The target is a DUF4325 domain-containing protein from a Deltaproteobacteria bacterium.

Target sequence: MARRARIWTWDRGNRLLDMDGPAALLAPVLETVLNGGLWREFKKFPSDTLNRLLPRVAVPSNIRRLVEIWIEEHQRAAA

Starting nanobody, numbered sequentially along the chain: EVQLVESGGGLVQAGGSLRLSCVASGITLSSRMLAWYRQPPGNERDWVATIFREETAYADSVKGRFTVSRDNAKNTLYLQMNSLEPEDTATYYCWDLQEDIWGQGTLVTVSS

Folding the sequences together gives this model.
Amino acid sequence: MARRARIWTWDRGNRLLDMDGPAALLAPVLETVLNGGLWREFKKFPSDTLNRLLPRVAVPSNIRRLVEIWIEEHQRAAA
Amino acid sequence: EVQLVESGGGLVQAGGSLRLSCVASGITLSSRMLAWYRQPPGNERDWVATIFREETAYADSVKGRFTVSRDNAKNTLYLQMNSLEPEDTATYYCWDLQEDIWGQGTLVTVSS
Repeated sequence: MARRARIWTWDRGNRLLDMDGPAALLAPVLETVLNGGLWREFKKFPSDTLNRLLPRVAVPSNIRRLVEIWIEEHQRAAA
Repeated sequence: EVQLVESGGGLVQAGGSLRLSCVASGITLSSRMLAWYRQPPGNERDWVATIFREETAYADSVKGRFTVSRDNAKNTLYLQMNSLEPEDTATYYCWDLQEDIWGQGTLVTVSS
């Protein structure tokens, strides 16, 4: 079954998104989530999806580094 | 069981300062992604600040006025609030992303 999550953002409302879907659809959503501090929505993104999307989002360097550390810790936990 | 307990709220005049505390039990805060949120009366919870490891991030409305920090020896998360404005009036909650738990909240009222 596809990995789907219902992601809410203030500009798009609730959307059911495929976490294995195209970066063109997911990256703008993740960018809003991170820049808006929507950490409960951030939690819904699998770490492999975050790793794939992170190079494609425009976020401040401190947020980028925070997410990079999160990915590293959760990839190790999953291994 | 995991618990987060906020304290330090109160009534303060505009321009004043206040420090909130969030004491954790049942978890060690040092490895957690932690955040402060606030809920103004009659409104939704808004993000204030996040801390994970050595990195911090802030909502634009509080940047430069609020500082989030952690004291690992005391297992306590702090929010230092300076230059308070009436628009900062809210119940402030600490939140642990990994456990997805909230504290009970502490009320901050900023009078003009």

All structures and outcomes below are computed predictions, and none has been tested experimentally.

Round 1 introduces T56L in CDR2 and Q98N in CDR3. The backbone of T56 hydrogen-bonds to target N62, and Q98 rests against target W70. Predicted binding is essentially unchanged, so the starting sequence remains the working design. L56 keeps the hydrogen bond, which needs no particular side chain. N98 trades W70 for a backbone hydrogen bond with target K43, and binder R53 loses contact with target I69.

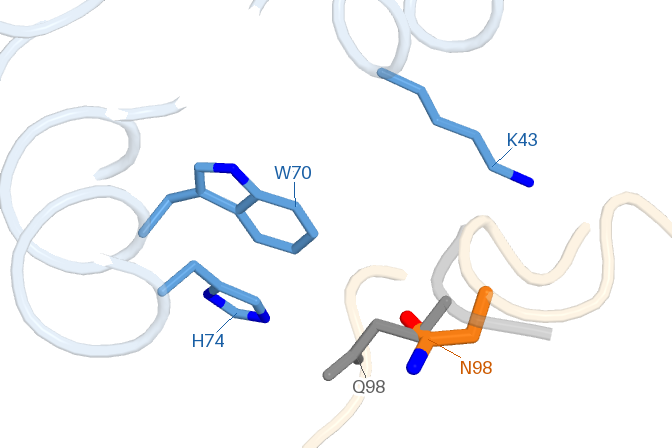
Q98N near target K43, W70 and H74, with the old side chain gray, the new one orange and target residues blue. Here and below, any dashes link polar atoms that lie close in one sampled model; the text follows the consensus of the predictions, so the two can differ.

Round 2 pairs F52R with A57V in CDR2. F52 lies against target L66, I69 and W70, and A57 touches target I63. Predicted affinity falls sharply, and both substitutions are dropped. The variant cannot be placed reliably on the target. A charged arginine probably suits the hydrophobic patch poorly, although this round cannot separate the two changes.

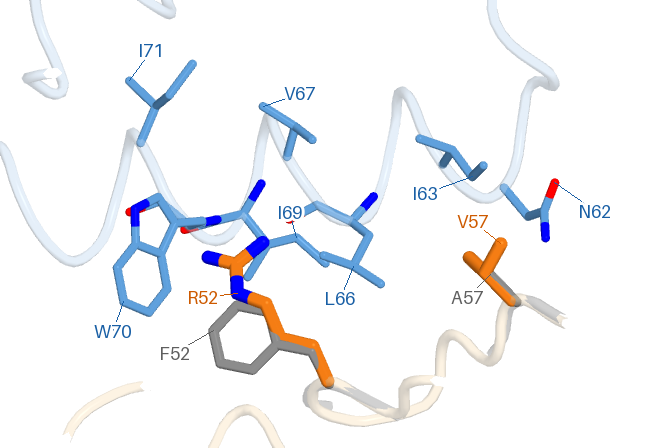
F52R and A57V overlaid on the working design's pose, near target I63, L66, I69 and W70.

Round 3 makes E55V and T56N. E55 contacts target R65 and L66, while T56 holds the backbone bond to target N62. Predicted binding is improved, and this variant becomes the working design. V55 adds N62 to the contacts at its position and N56 preserves the bond, though binder A57 and Q98 loosen from the target. Valine may fit beside L66 better than a carboxylate does, but the gain belongs to the pair.

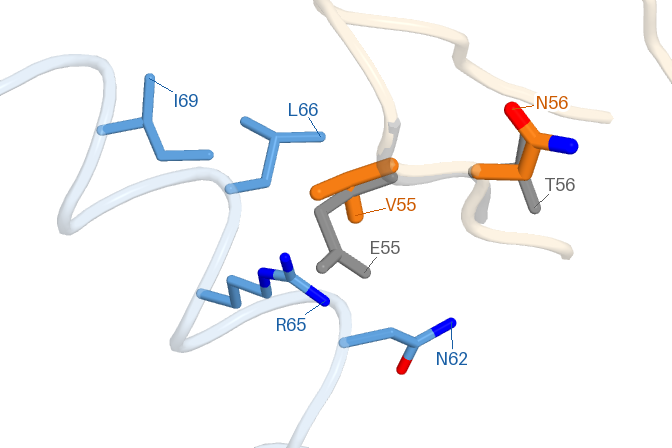
E55V and T56N beside target N62, R65, L66 and I69.

Round 4 combines R53E and V55I in CDR2. R53 touches target I69 and forms a salt bridge with target E73; V55 meets target N62, R65 and L66. The result is a large fall in predicted affinity, and neither is kept. No dependable binding geometry emerges. Glutamate facing E73 would turn attraction into repulsion, a likelier cause than the slightly larger isoleucine.

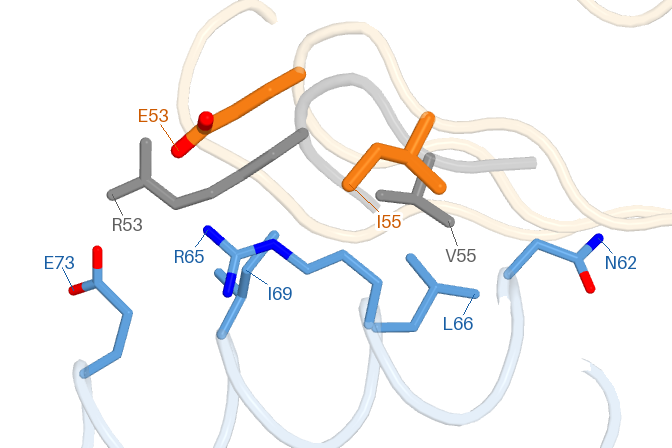
R53E and V55I with target N62, R65, L66, I69 and E73.

Round 5 tests T50P in CDR2 and L97N in CDR3. T50 contacts and hydrogen-bonds to target W39. L97 lies against target F42, K43 and W70, with a backbone bond to K43. Predicted binding is strongly reduced, and the pair is discarded. P50 touches W39 and target L66 without the hydrogen bond, and binder Y37 loses its bond to the W39 backbone. N97 retains only K43. The lost bonds and aromatic contacts may both contribute.

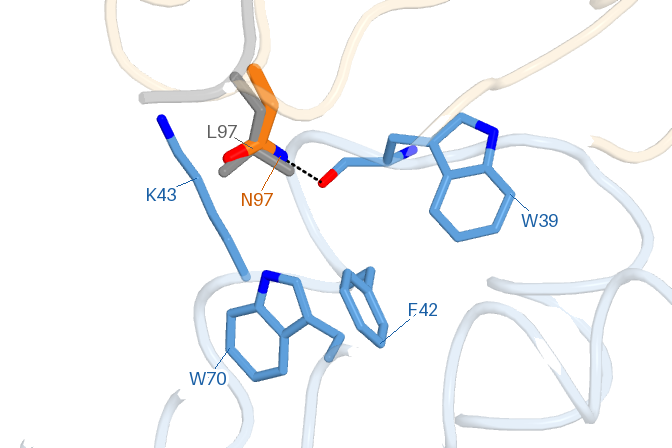
L97N among target W39, F42, K43 and W70.

In round 6 the substitutions are A57T and, in CDR3, D100W. A57 only grazes target N62 and I63, whereas D100 forms a salt bridge with target R40. Predicted affinity drops steeply, so the working design stands. T57 sits more firmly against N62 and I63. W100 touches R40 but cannot pair with its charge, binder W102 loses R40, and binder Y37 loses its bond to target W39. These losses apparently outweigh several added contacts.

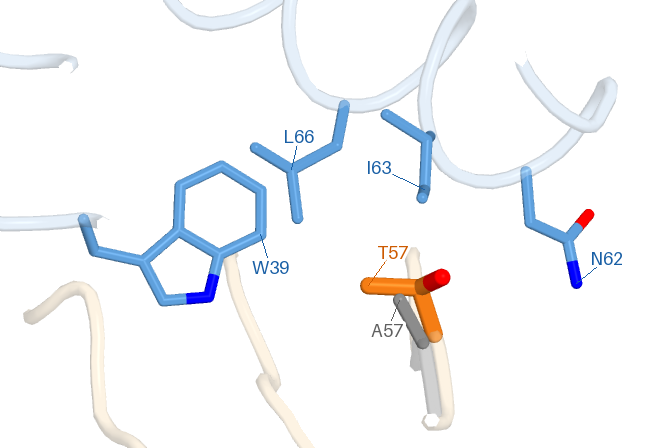
A57T beside target W39, N62, I63 and L66.

Round 7 makes only R53P, replacing the arginine that meets target I69 and E73. Predicted binding is greatly reduced, and R53 stays. The modelled complex has no trustworthy arrangement. Proline removes the salt bridge and restricts the backbone, so either lost charge or a distorted CDR2 could be responsible.

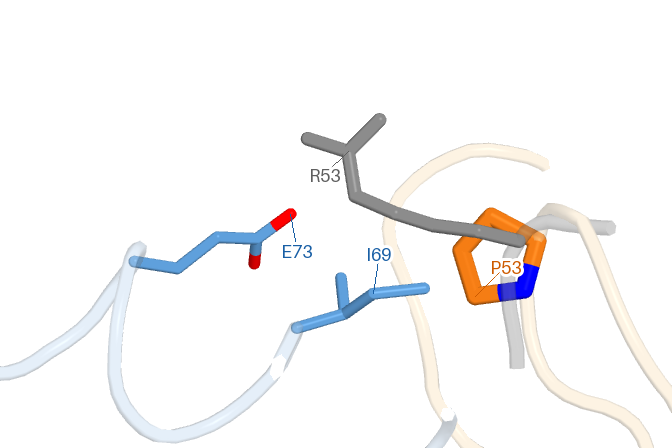
R53P overlaid on the working design's pose, near target I69 and E73.

Round 8 tests D100S, at the partner of target R40. Predicted affinity falls, and aspartate is retained. S100 hydrogen-bonds to target K43, and binder L97 gains contact with target W39. Together with round 6, this suggests that a neutral side chain is a poor replacement for an acid beside these basic residues.

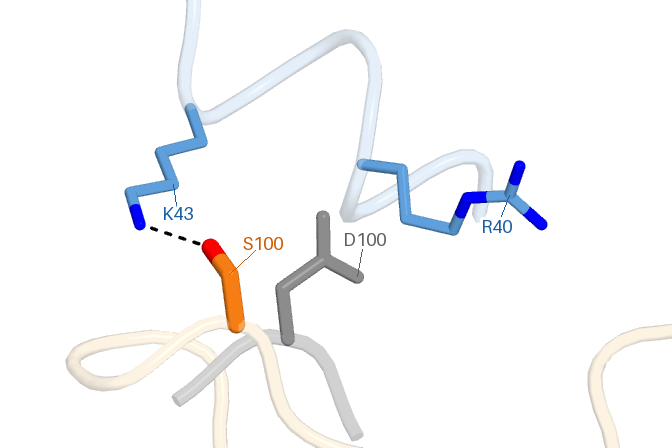
D100S near target R40 and K43.

Round 9 introduces V55K and N56Y. V55 lies against target N62, R65 and L66, and the N56 backbone bonds to N62. With predicted binding reduced, neither is carried forward. Y56 maintains the bond. K55 touches R65, L66 and target I69 but brings a positive charge close to R65, a plausible source of the penalty.

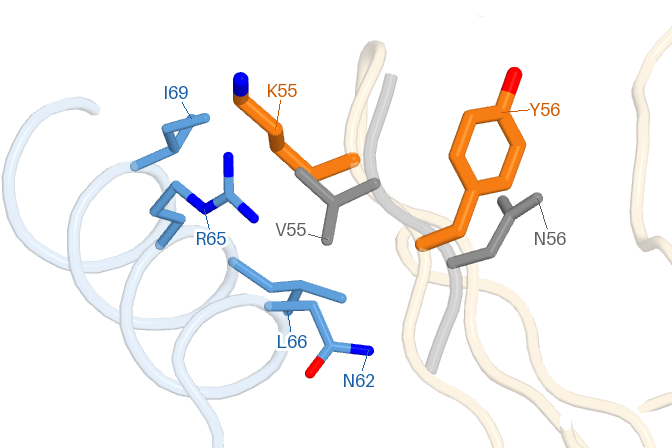
V55K and N56Y with target N62, R65, L66 and I69.

Round 10 combines A57G and L97R. A57 brushes target N62 and I63, and L97 contacts target F42, K43 and W70. Predicted affinity falls heavily, and both are rejected. The variant's position on the target is uncertain. Arginine may be repelled by K43, and glycine may make CDR2 too flexible.

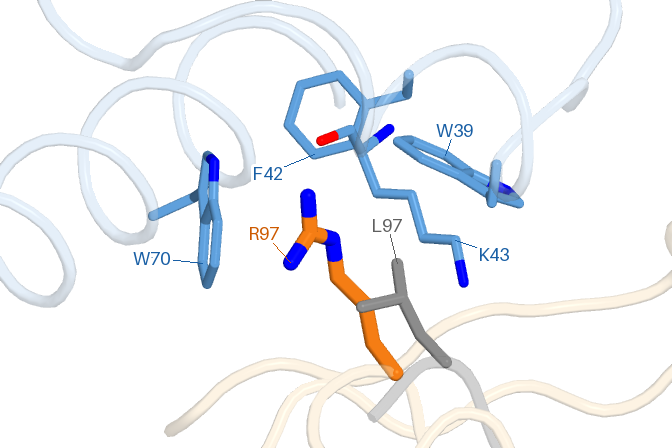
L97R near target W39, F42, K43 and W70.

Round 11 makes F52W and L97W. F52 covers target L66, I69 and W70, and L97 meets target F42, K43 and W70. Predicted binding is much reduced, leaving the working design as it is. W52 keeps its predecessor's partners and adds target E73, while W97 loses F42. The contacts hardly explain so large a fall; two bulky rings may crowd W70.

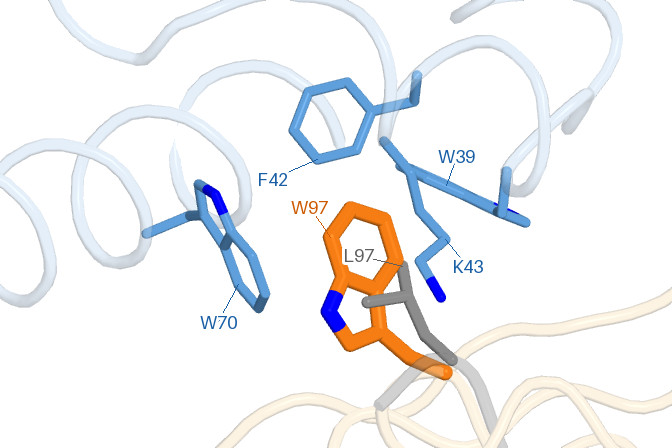
L97W among target W39, F42, K43 and W70.

Round 12 tests M33L in CDR1, where methionine touches target W39, F42, L66 and W70. Predicted affinity rises, and L33 enters the working design. Leucine contacts only the two tryptophans, so added contact does not explain the gain. Its branched, less flexible side chain may fit them better.

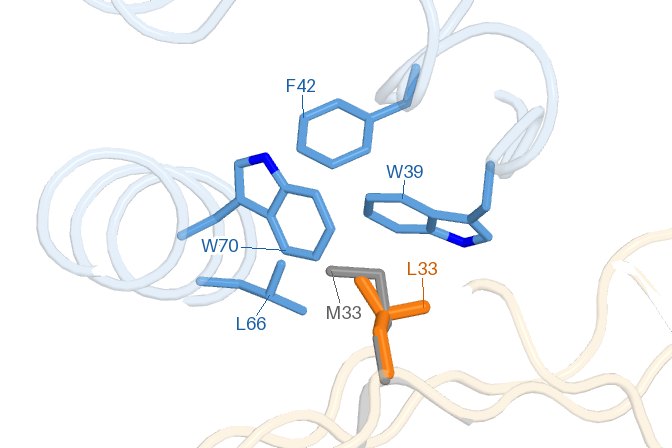
M33L beside target W39, F42, L66 and W70.

Round 13 pairs T50Y with R53N. T50 hydrogen-bonds to target W39, and R53 engages target I69 and E73. A large reduction in predicted binding follows, and the pair is dropped. The model finds no convincing placement. Asparagine cannot form the salt bridge, and tyrosine may be too large for the space beside W39.

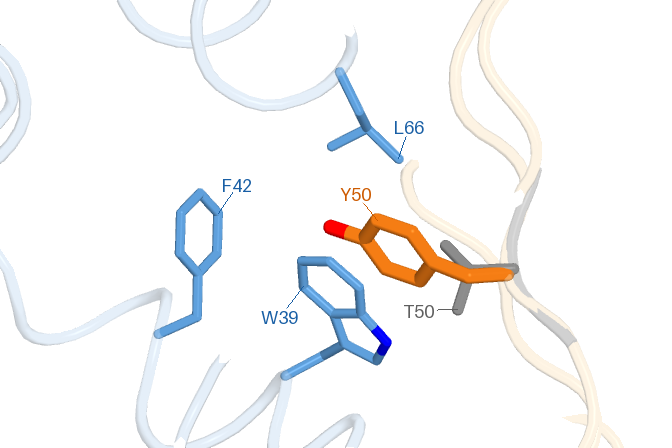
T50Y overlaid on the working design's pose, near target W39, F42 and L66.

Round 14 makes A35G in CDR1, where alanine lightly touches target W39. Predicted affinity falls sharply, so A35 is kept. G35 has no persistent target contact, and binder L33 loses W39 as well. The methyl group probably supports the surface that receives this tryptophan, or steadies the underlying strand.

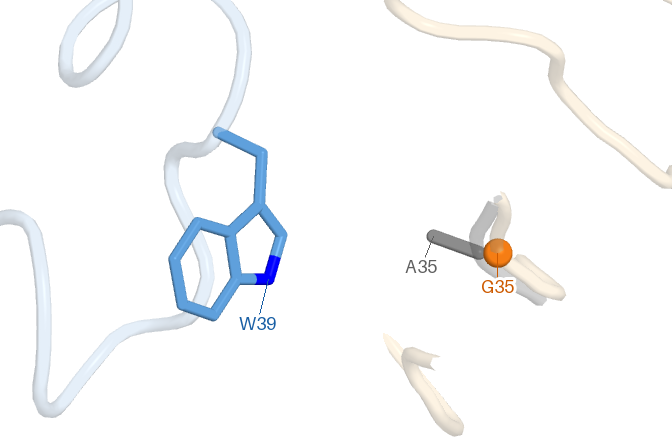
A35G next to target W39.

Round 15 introduces L33F and F52M. L33 contacts target W39 and W70, and F52 contacts target L66, I69 and W70. Predicted binding is reduced, and neither is adopted. F33 leaves W39 for L66, I69 and W70, while M52 touches only I69 and target E73. Binder Y37 loses its bond to target G37, binder E54 loses its salt bridge with target R65, and binder R53 nears that same arginine. The swap appears to shift the interface unfavorably.

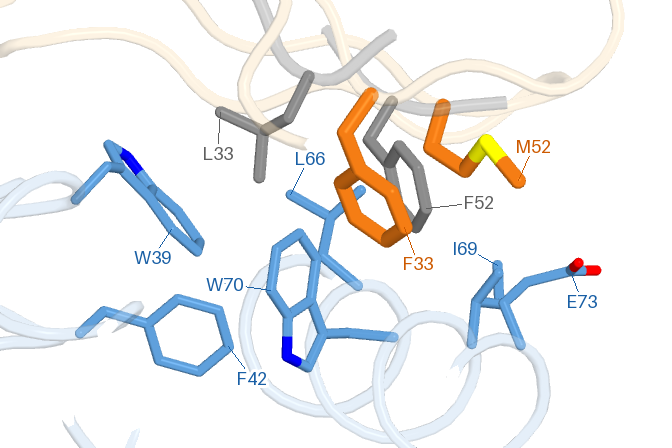
L33F and F52M with target W39, F42, L66, I69, W70 and E73.

Round 16 combines A57V and L97A. A57 makes marginal contact with target N62 and I63, and L97 lies against target F42, K43 and W70. Predicted binding is improved, and both join the working design. V57 reaches target W39, N62, I63 and L66. A97 keeps only the backbone bond to K43, while binder W95 gains K43 and F52 gains target E73. Valine may fill spare space as alanine lets CDR3 settle, but neither is tested alone. The result also points to F52R as the main problem in round 2.

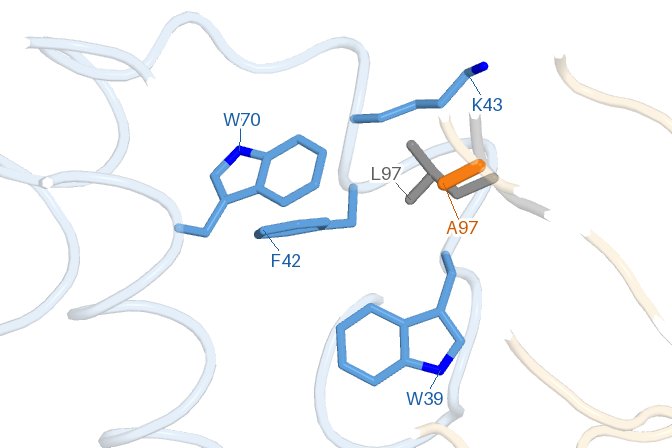
L97A near target W39, F42, K43 and W70.

Round 17 tests A35P and N56D. A35 grazes target W39, and N56 makes the backbone bond to target N62. Predicted affinity falls, and the working design is retained. P35 contacts W39, D56 keeps the bond, and binder L33 gains target F42 while F52 loses target E73. These small shifts do not clearly explain the result, though proline could strain the strand.

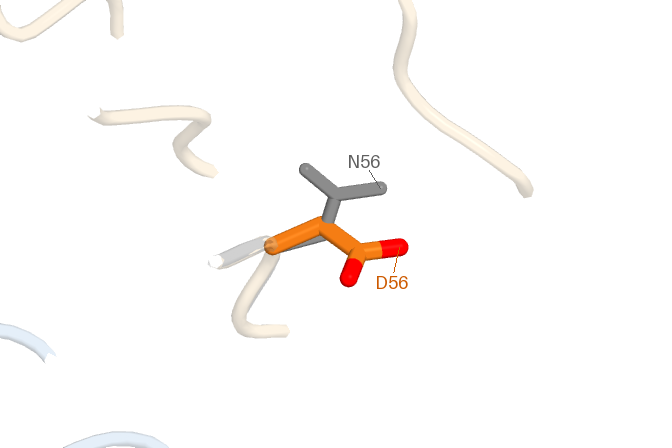
N56D, with no target residue near enough to be drawn.

Round 18 makes S31I in CDR1 and V55R. S31 has no lasting target contact, whereas V55 meets target N62, R65 and L66. Predicted binding is strongly reduced, and both are discarded. No reliable complex is obtained. As with lysine in round 9, repulsion from R65 is a likely factor, although S31I may contribute.

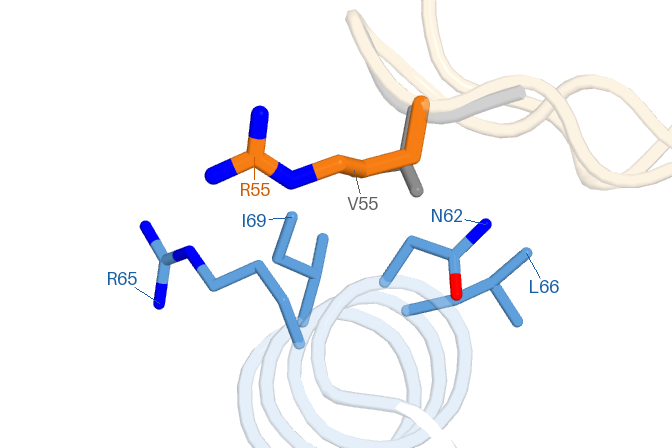
V55R near target N62, R65, L66 and I69.

The best design overall comes from round 16 and carries M33L, E55V, T56N, A57V and L97A. Its interface is modelled with confidence, and its predicted binding is greatly improved over the start.

Final sequence: EVQLVESGGGLVQAGGSLRLSCVASGITLSSRLLAWYRQPPGNERDWVATIFREVNVYADSVKGRFTVSRDNAKNTLYLQMNSLEPEDTATYYCWDAQEDIWGQGTLVTVSS

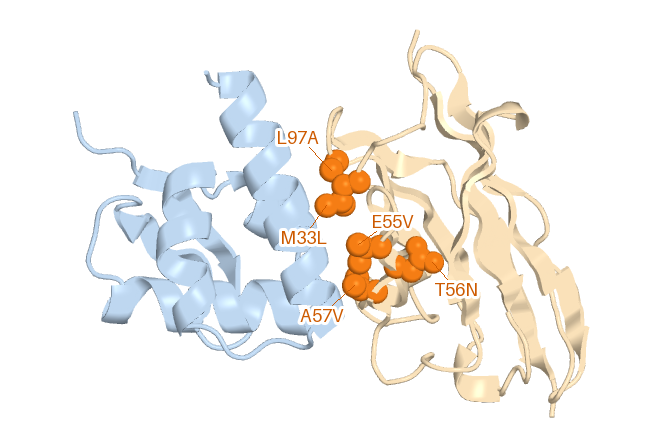
The final complex, with the target pale blue, the binder pale orange and side chains that differ from the start as orange spheres.

The predictions favor a close hydrophobic fit around target W39, L66, I69 and W70. Binder L33, W47, F52 and W95 supply much of it, supported by A35 and by hydrogen bonds from Y37 and T50. Valine suits binder positions 55 and 57, and alanine suffices at 97 alongside V57. Positions 56 and 97 bond through their backbones to target N62 and K43. Complementary charges complete the interface, with binder R53 facing target E73, E54 facing R65 and D100 facing R40.

The predictions disfavor replacing R53 or D100, and glycine at binder position 35. With less certainty, because the substitutions come in pairs, they also argue against positive charge at 52, 55 or 97, proline at 35 or 50, and larger aromatic side chains at 33, 50, 52 or 97.